# Fitting a minibinder to the ANKS1A SAM domain

How does a binder hold a surface where oily side chains sit beside acidic ones? It has to cover the first kind without stripping the second of water and leaving them unpaired. That was the problem posed by the SAM domain of human ankyrin repeat and SAM domain-containing protein 1A (ANKS1A).

The target sequence: TLEQSVGEWLESIGLQQYESKLLLNGFDDVHFLGSNVMEEQDLRDIGISDPQHRRKLLQAARSLPKV

The starting binder, 84 residues in three helices: SREEVKREILEALQEKAPELIEKLIAILGEFIKDEKELREAVRDSLRNAPINLAKYYKKALGVEITDEDMDEIADEVLDEFYNN

Co-folded model of the target and the binder:
Amino acid sequence: TLEQSVGEWLESIGLQQYESKLLLNGFDDVHFLGSNVMEEQDLRDIGISDPQHRRKLLQAARSLPKV
Amino acid sequence: SREEVKREILEALQEKAPELIEKLIAILGEFIKDEKELREAVRDSLRNAPINLAKYYKKALGVEITDEDMDEIADEVLDEFYNN
Repeated sequence: TLEQSVGEWLESIGLQQYESKLLLNGFDDVHFLGSNVMEEQDLRDIGISDPQHRRKLLQAARSLPKV
Repeated sequence: SREEVKREILEALQEKAPELIEKLIAILGEFIKDEKELREAVRDSLRNAPINLAKYYKKALGVEITDEDMDEIADEVLDEFYNN
């Protein structure tokens, strides 16, 4: 019941185009995204080149509950 | 200990594996039509799945999970999925 998928989380912030990149590269679990394990360099490494999108992803991840 | 953390990562991945593997198949299946090649690509991607967990445990407990550990975990999970 607390199981929000990464895809649903991305849709809530309008960045659903990145679902495949996140899943393919191991960012598959919103429970741990809120623990600050996803960093700016990770997003660059997986091919998220837009700095505004990277900022939005990191800000949204910080708003998730921490484990 | 490292072995305890590896076991916890394995168990967490086993729990979500059916849904995660189906999603990986759907994503990679658009680009890979050969079933054998698709299974190998899913395996390679699945080894990335515990990244959040590995980083969490490294920060929380100082335990390093290596690429080899990730391969072992992914192999076991994938074998379980395909072999029931």

All structures and outcomes here were computed, and real binding may differ. A script chose the mutations, each time altering the best binder so far, which we will call the working design.

## A49S/L53M/A60E

We began on binder helix 2, where A49 grazed target G26 and D28, L53 lay against target F32, and A60 had no lasting partner. Per the model, binding moved upward, and this became the working design.

S49 now hydrogen-bonded to target D28, M53 stayed on F32, and E60 remained unpaired. A small hydroxyl plausibly suited the carboxylate, though its contribution was not isolated.

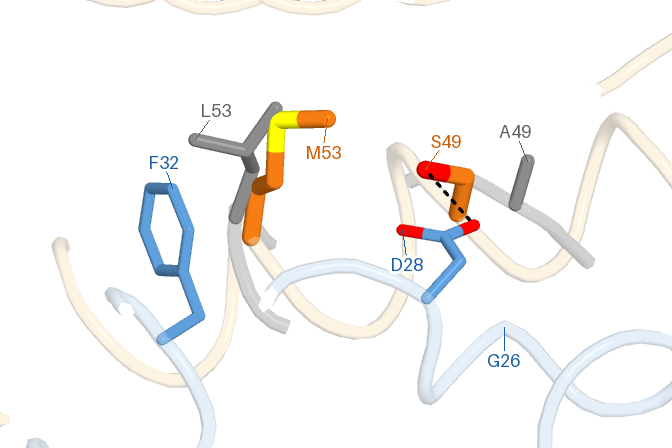
A49S and L53M beside target G26, D28 and F32, with old side chains gray, new ones orange and target residues blue. Only one of the repeated predictions is pictured each time, with dashes for its possible hydrogen bonds; the description keeps to bonds found in a majority of the models.

## K16R/I27L/S45H/M53Y

On helix 1, K16 formed salt bridges with target D28 and D29, while I27 touched target S20 and L24. On helix 2, S45 bonded to the backbone of target L24, and M53 covered target F32. Our model suggested that these mutations greatly hindered recognition, so they were dropped.

R16 kept the bridges and Y53 added a hydrogen bond to target D29, but binder residues 24 and 27 both left target L24. Lost hydrophobic packing may have outweighed the polar gains.

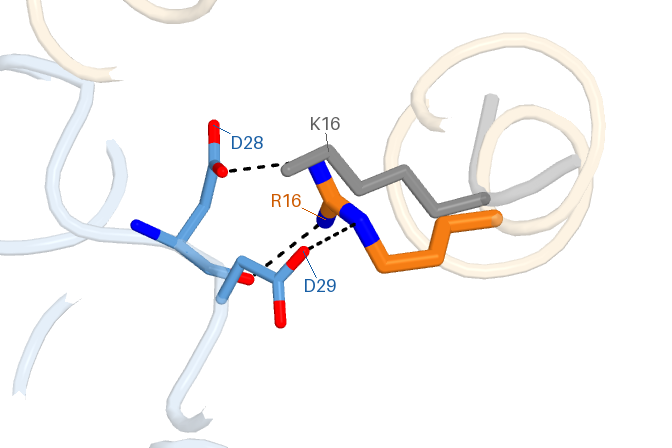
K16R beside target D28 and D29.

## V5L/L20A/I27L/Y82F

Here L20 rested on target D28 and I27 on target S20 and L24, while V5 and Y82 lay outside the interface. The mutant was predicted to bind far less readily and was set aside.

It could not be placed reliably on the target. Shortening L20 and moving the branch point of I27 may have spoiled the fit of helix 1.

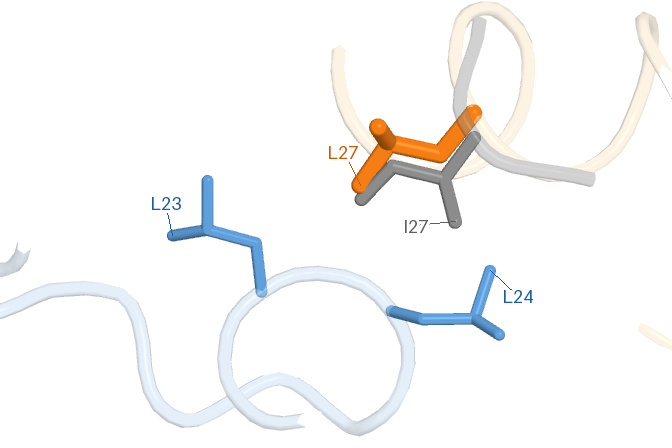
I27L near target L23 and L24, with the old binder overlaid on the new pose.

## K16Y/I27L/L28F/S45W

This step replaced K16, partner of the target's D28 and D29, along with I27, L28 and S45, which surrounded target L24. With these mutations in the sequence, expected affinity was much lower, and the working design stood.

No dependable binding arrangement emerged. Removing a positive charge and crowding the target leucine with rings were both possible causes.

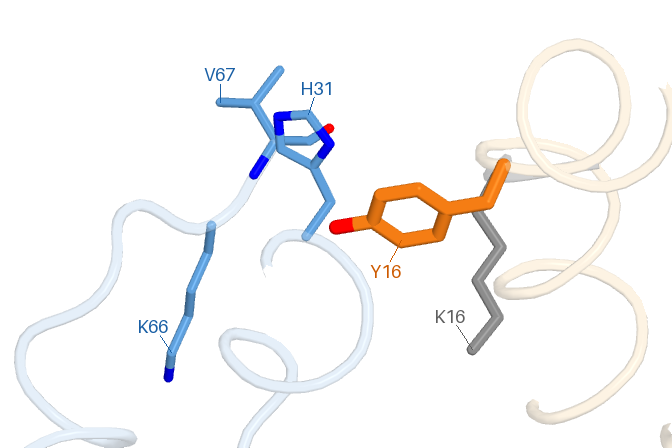
K16Y with target H31, K66 and V67, the old binder overlaid on the new pose.

## G29A/D67E/M70I/L78I

Binder G29 on helix 1 and D67, M70 and L78 on helix 3 had no stable contact with the target. Set against the working design, the variant had slightly superior predicted binding and took its place.

The new residues stayed off the target too. Alanine favors helices more than glycine does, but the contacts offered no explanation.

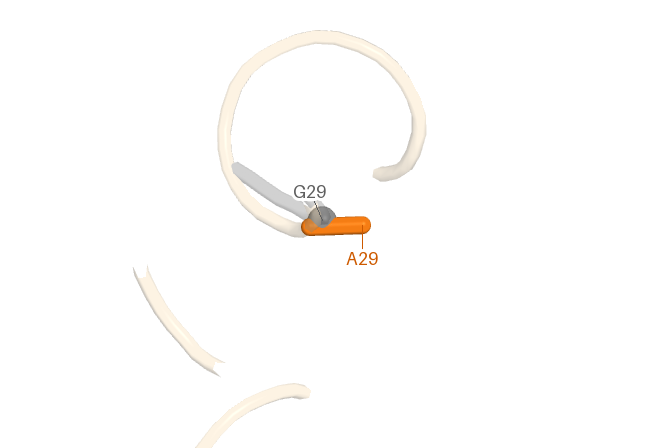
G29A, with no target residue close enough to draw.

## E15A/A29G/E30Q/I78L

Next came two reversions and the removal of two helix 1 glutamates, all outside the interface. In the model, binding moved neither up nor down appreciably, so nothing was carried forward.

The replacements found no target partners either. Apparently binder A29 and I78 were not essential.

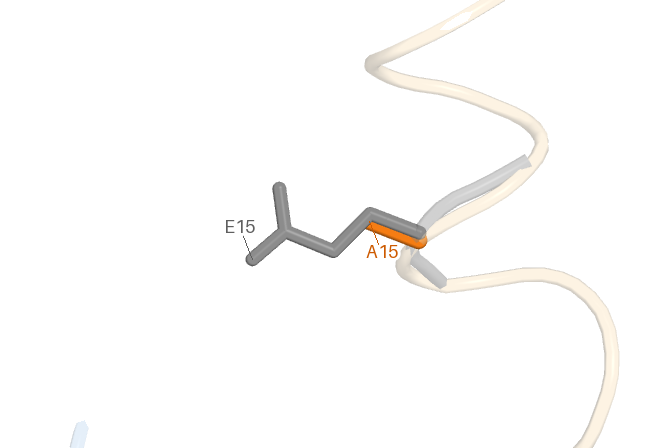
E15A, with no target residue nearby.

## K23R/Y56M

Binder K23 leaned on target L23, and Y56 on helix 2 spread across target F32, S35 and V67. The model suggested that the pair left recognition much the same, and the working design stayed.

R23 added a salt bridge to target E19 and M56 touched target F32 and V37, while binder Y57 left F32. Gains and losses may have cancelled.

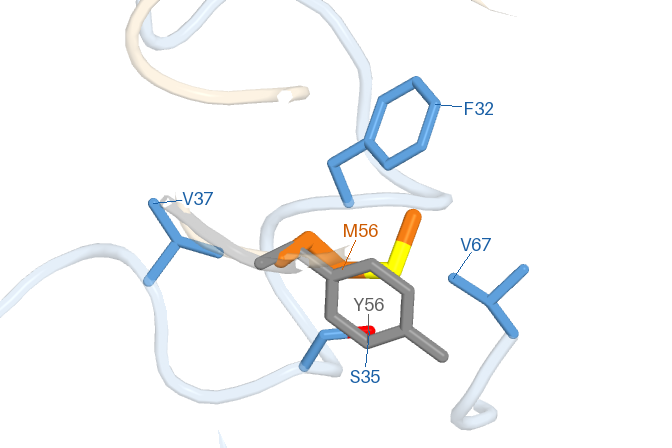
Y56M among target F32, S35, V37 and V67.

## S45H/S49I

Both binder serines made hydrogen bonds, S45 to the backbone of target L24 and S49 to target D28. The mutant was computed to bind less readily and was discarded.

H45 preserved its bond, but I49 could only press against target G26 and D28. Offering a carboxylate hydrocarbon in place of a hydroxyl was a likely cost, although histidine may have contributed.

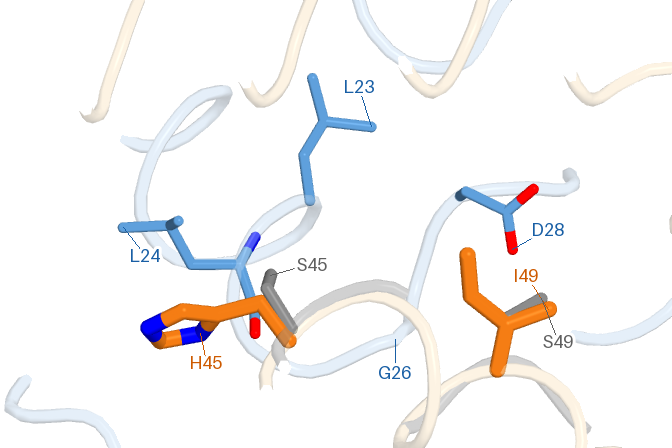
S49I and S45H beside target L23, L24, G26 and D28.

## K33S/E40K

Neither K33, in a binder loop, nor E40, on helix 2, held on to the target. Once both were mutated, predicted affinity was higher, and we had a new working design.

Neither replacement engaged the target. Elsewhere, binder A12 reached target F32, and binder K16 and K55 gained bonds to the backbones of target D28 and V37, respectively. The effect seemed indirect, perhaps through helix positioning or a less negative charge near an acidic site.

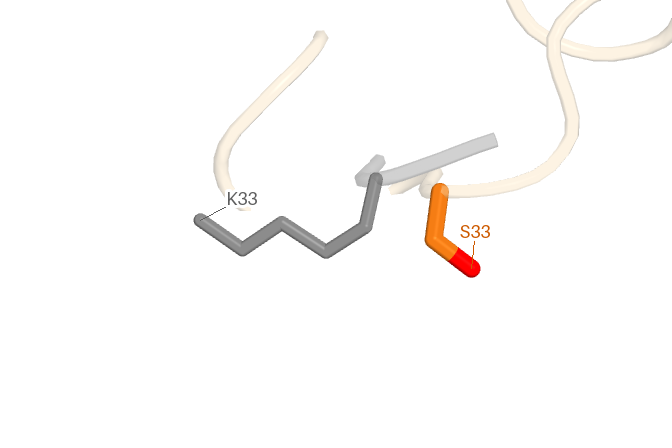
K33S, with no target residue within drawing range.

## K16Y/L20N/I27L

Back on helix 1, K16 engaged target D28 and D29, L20 touched target D28, and I27 met target S20 and L24. Compared with the working design, this variant's modelled binding was far inferior, and it was dropped.

Its position on the target was uncertain. Every variant carrying I27L had fared badly, but always alongside other interface mutations.

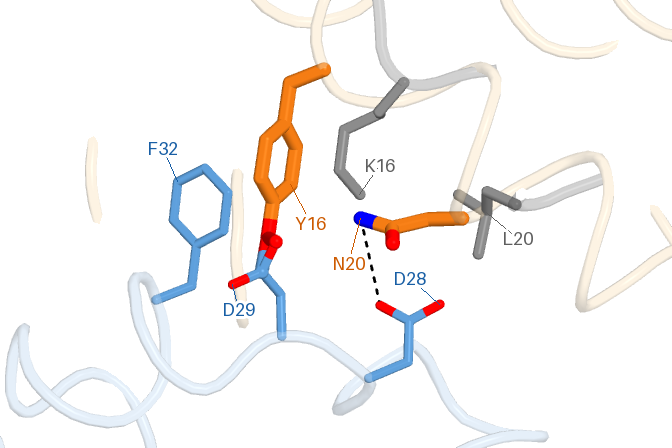
K16Y and L20N near target D28, D29 and F32, with the old binder superimposed on the new pose.

## K16Y/L24W/N48W/K59W

Here K16 paired with target D28, and binder L24 met target L23 and L24. N48 bonded to the backbone of target L24, and K59 lay along target S35 and N36. Per the model, binding moved sharply downward, leaving the working design in place.

Y16 hydrogen-bonded to target D29 but could form no salt bridge, and W48 lost the backbone bond. The rings all touched the target, yet bulk apparently could not replace those polar interactions.

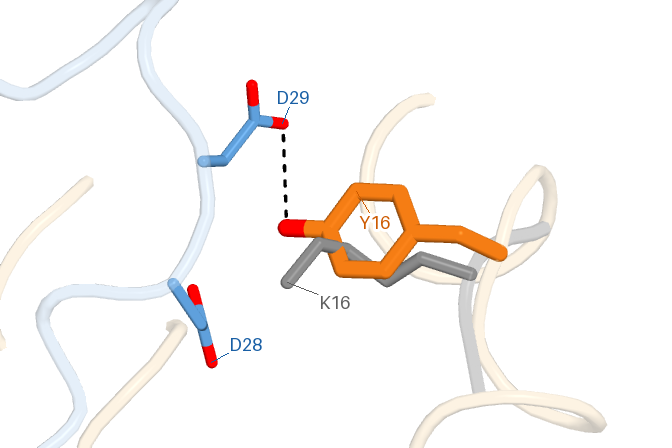
K16Y beside target D28 and D29.

## E22G/A29G/K55R

Binder E22 and A29 had no target partners, whereas K55 bonded to the backbone of target V37 and bridged target E39 and D42. Our model suggested that the mutations hindered recognition, and they were not kept.

R55 reproduced the lysine's contacts, but binder A12 and K16 lost some of theirs. Two added glycines may have loosened helix 1.

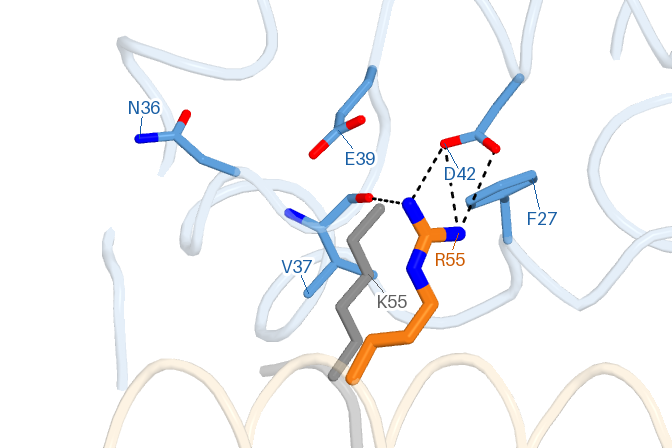
K55R among target F27, N36, V37, E39 and D42.

## N48T/S49N/M53I/K55N

This step ran along helix 2, where N48 held target L24 and N25, S49 target D28, M53 target F32, and K55 target V37, E39 and D42. The binder was now expected to bind far less readily, so the working design stood.

The model settled on no trustworthy complex. Losing the lysine's charge and reach could have mattered, as could putting beta-branched residues in a helix.

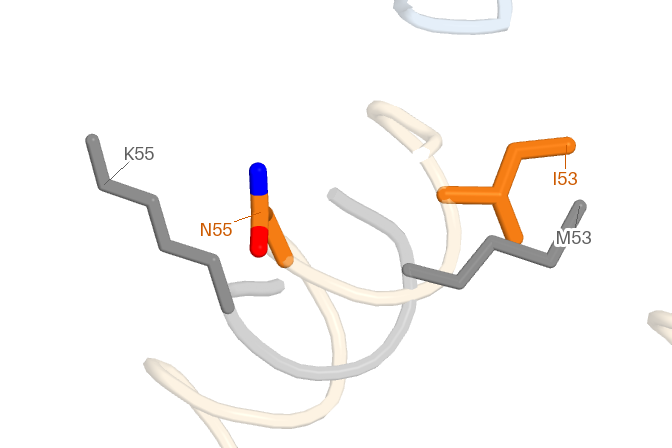
K55N and M53I, with the old binder overlaid on the new pose and no target residue nearby.

## K16R/I70K

Binder K16 held target D28 by both backbone and side chain and touched D29, while I70 had no target partner. With both mutations present, computed affinity was essentially unchanged, and neither was adopted.

R16 bridged both target aspartates, although binder K55 lost some contacts. Position 16 seemed to accept either positive residue, making arginine an unlikely sole cause of the earlier K16R variant's decline.

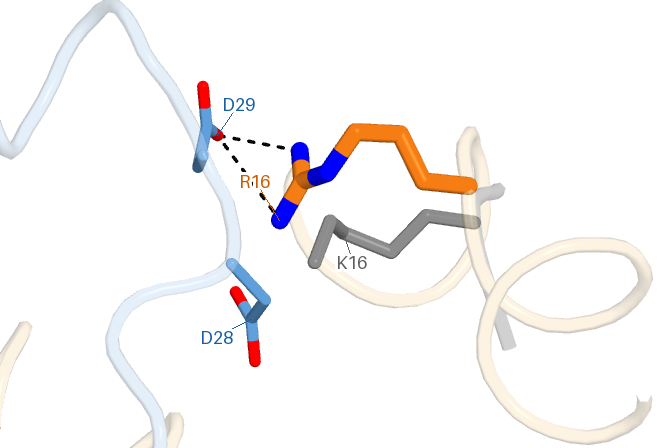
K16R next to target D28 and D29.

## E8W/M53L/E60A/I78L

By now binder E60 had acquired a hydrogen bond to target S35 and a salt bridge to target K66. M53 covered target F32, while E8 and I78 lay outside the interface. Against the working design, predicted binding was inferior, and the variant was set aside.

L53 still touched target F32, but A60 held nothing. Losing the glutamate's partners was a plausible cause, though not an isolated one.

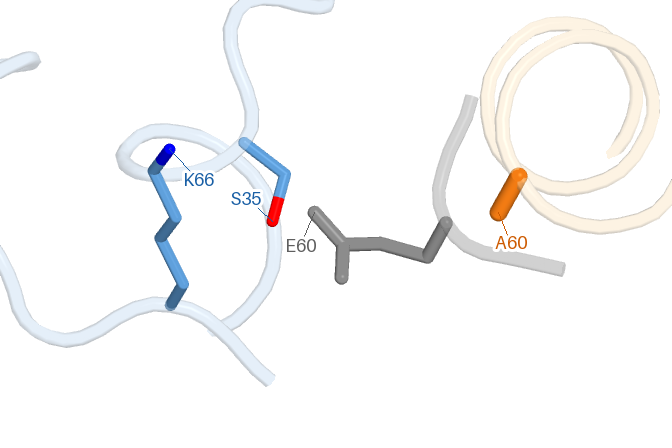
E60A beside target S35 and K66.

## K55H/Y56L/K59I

On helix 2, K55 bridged target E39 and D42, Y56 covered target F32, S35, V37 and V67, and K59 touched target S35 and N36. Modelled binding moved steeply downward, and the mutations were dropped.

No reliable placement was found. Since Y56M had been tolerated alongside K23R, losing both lysines may have mattered more than losing the ring.

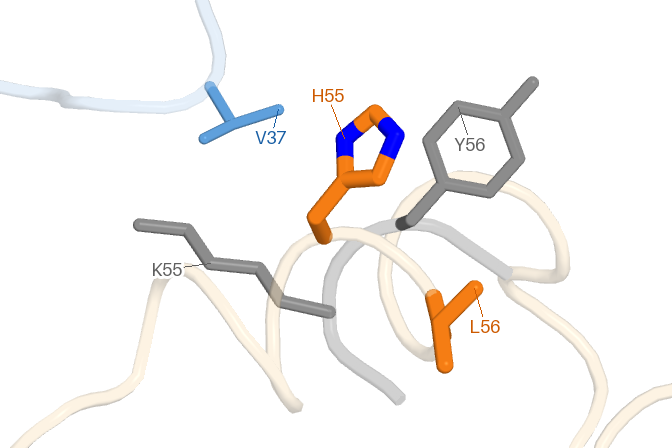
Y56L and K55H near target V37, with the old binder superimposed on the new pose.

## L20Y/L24M

Binder L20 rested on target D28, and binder L24 on target L23 and L24. The model suggested that this pair weakened recognition, so the leucines stayed.

Y20 gained a bond to the backbone of target L23, but M24 left that residue. Binder K16 lost its backbone bond, and binder K23 its bridge to target E19. The larger ring may have displaced its neighbors.

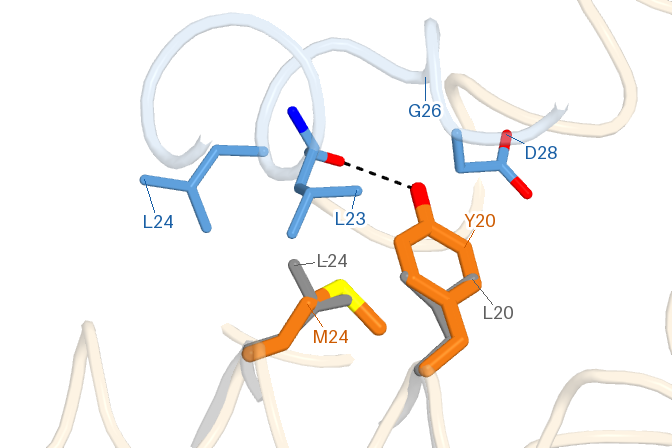
L20Y and L24M beside target L23, L24, G26 and D28.

## M53Y/E60A

Binder M53 lay on target F32, and E60 held target S35 and K66. The mutant was predicted to bind less readily and was not retained.

Y53 kept F32 and hydrogen-bonded to target D28, while binder K16 lost its salt bridge there and A60 had no partner. Tyrosine may have competed with the lysine, although removing the glutamate could also explain the decline.

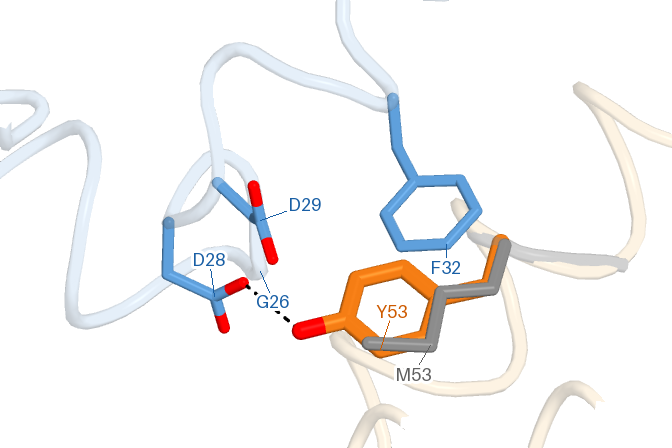
M53Y among target G26, D28, D29 and F32.

## The resulting design and the target's preferences

The best design was the one reached with K33S/E40K, which also carried A49S/L53M/A60E and G29A/D67E/M70I/L78I. Its interface was modelled confidently, and its predicted binding was far better than the starting binder's.

Its sequence: SREEVKREILEALQEKAPELIEKLIAILAEFISDEKELRKAVRDSLRNSPINMAKYYKKELGVEITEEDIDEIADEVIDEFYNN

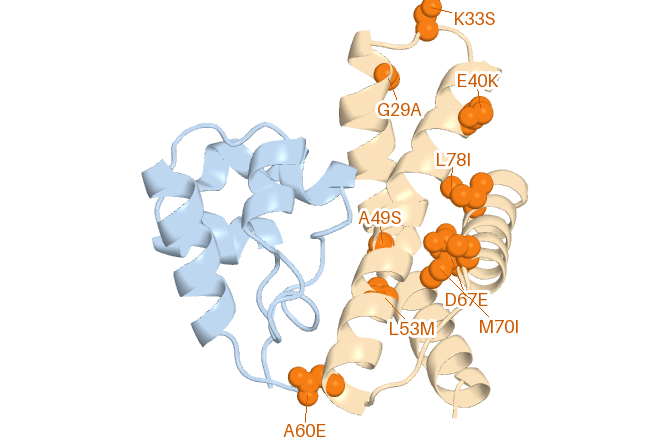
The final complex, with the target pale blue, the binder pale orange and side chains that differ from the start as orange spheres.

So what did this target want? On binder helix 1, the predictions favored lysine or arginine at 16 facing target D28 and D29, with leucine beside it at 20. They also favored aliphatic L24, I27 and L28 over the target's leucines.

On helix 2, they favored compact hydrogen bonders: S45, N48 and N52 for the target backbone from L24 to G26, and S49 for target D28. Binder M53, Y56 and Y57 supplied hydrophobic cover for target F32, with methionine tolerated at 56. Complementary charges completed the face, with K55 opposite target E39 and D42, and E60 opposite target K66.

Because mutations came in groups, the warnings apply to combinations. The predictions disfavored sets that removed charge at binder 16, 55 or 60, included I27L, crowded the interface with new aromatic rings, or put two more glycines in helix 1. They favored keeping the contact face closely matched in size and charge, and exploring the positions around it.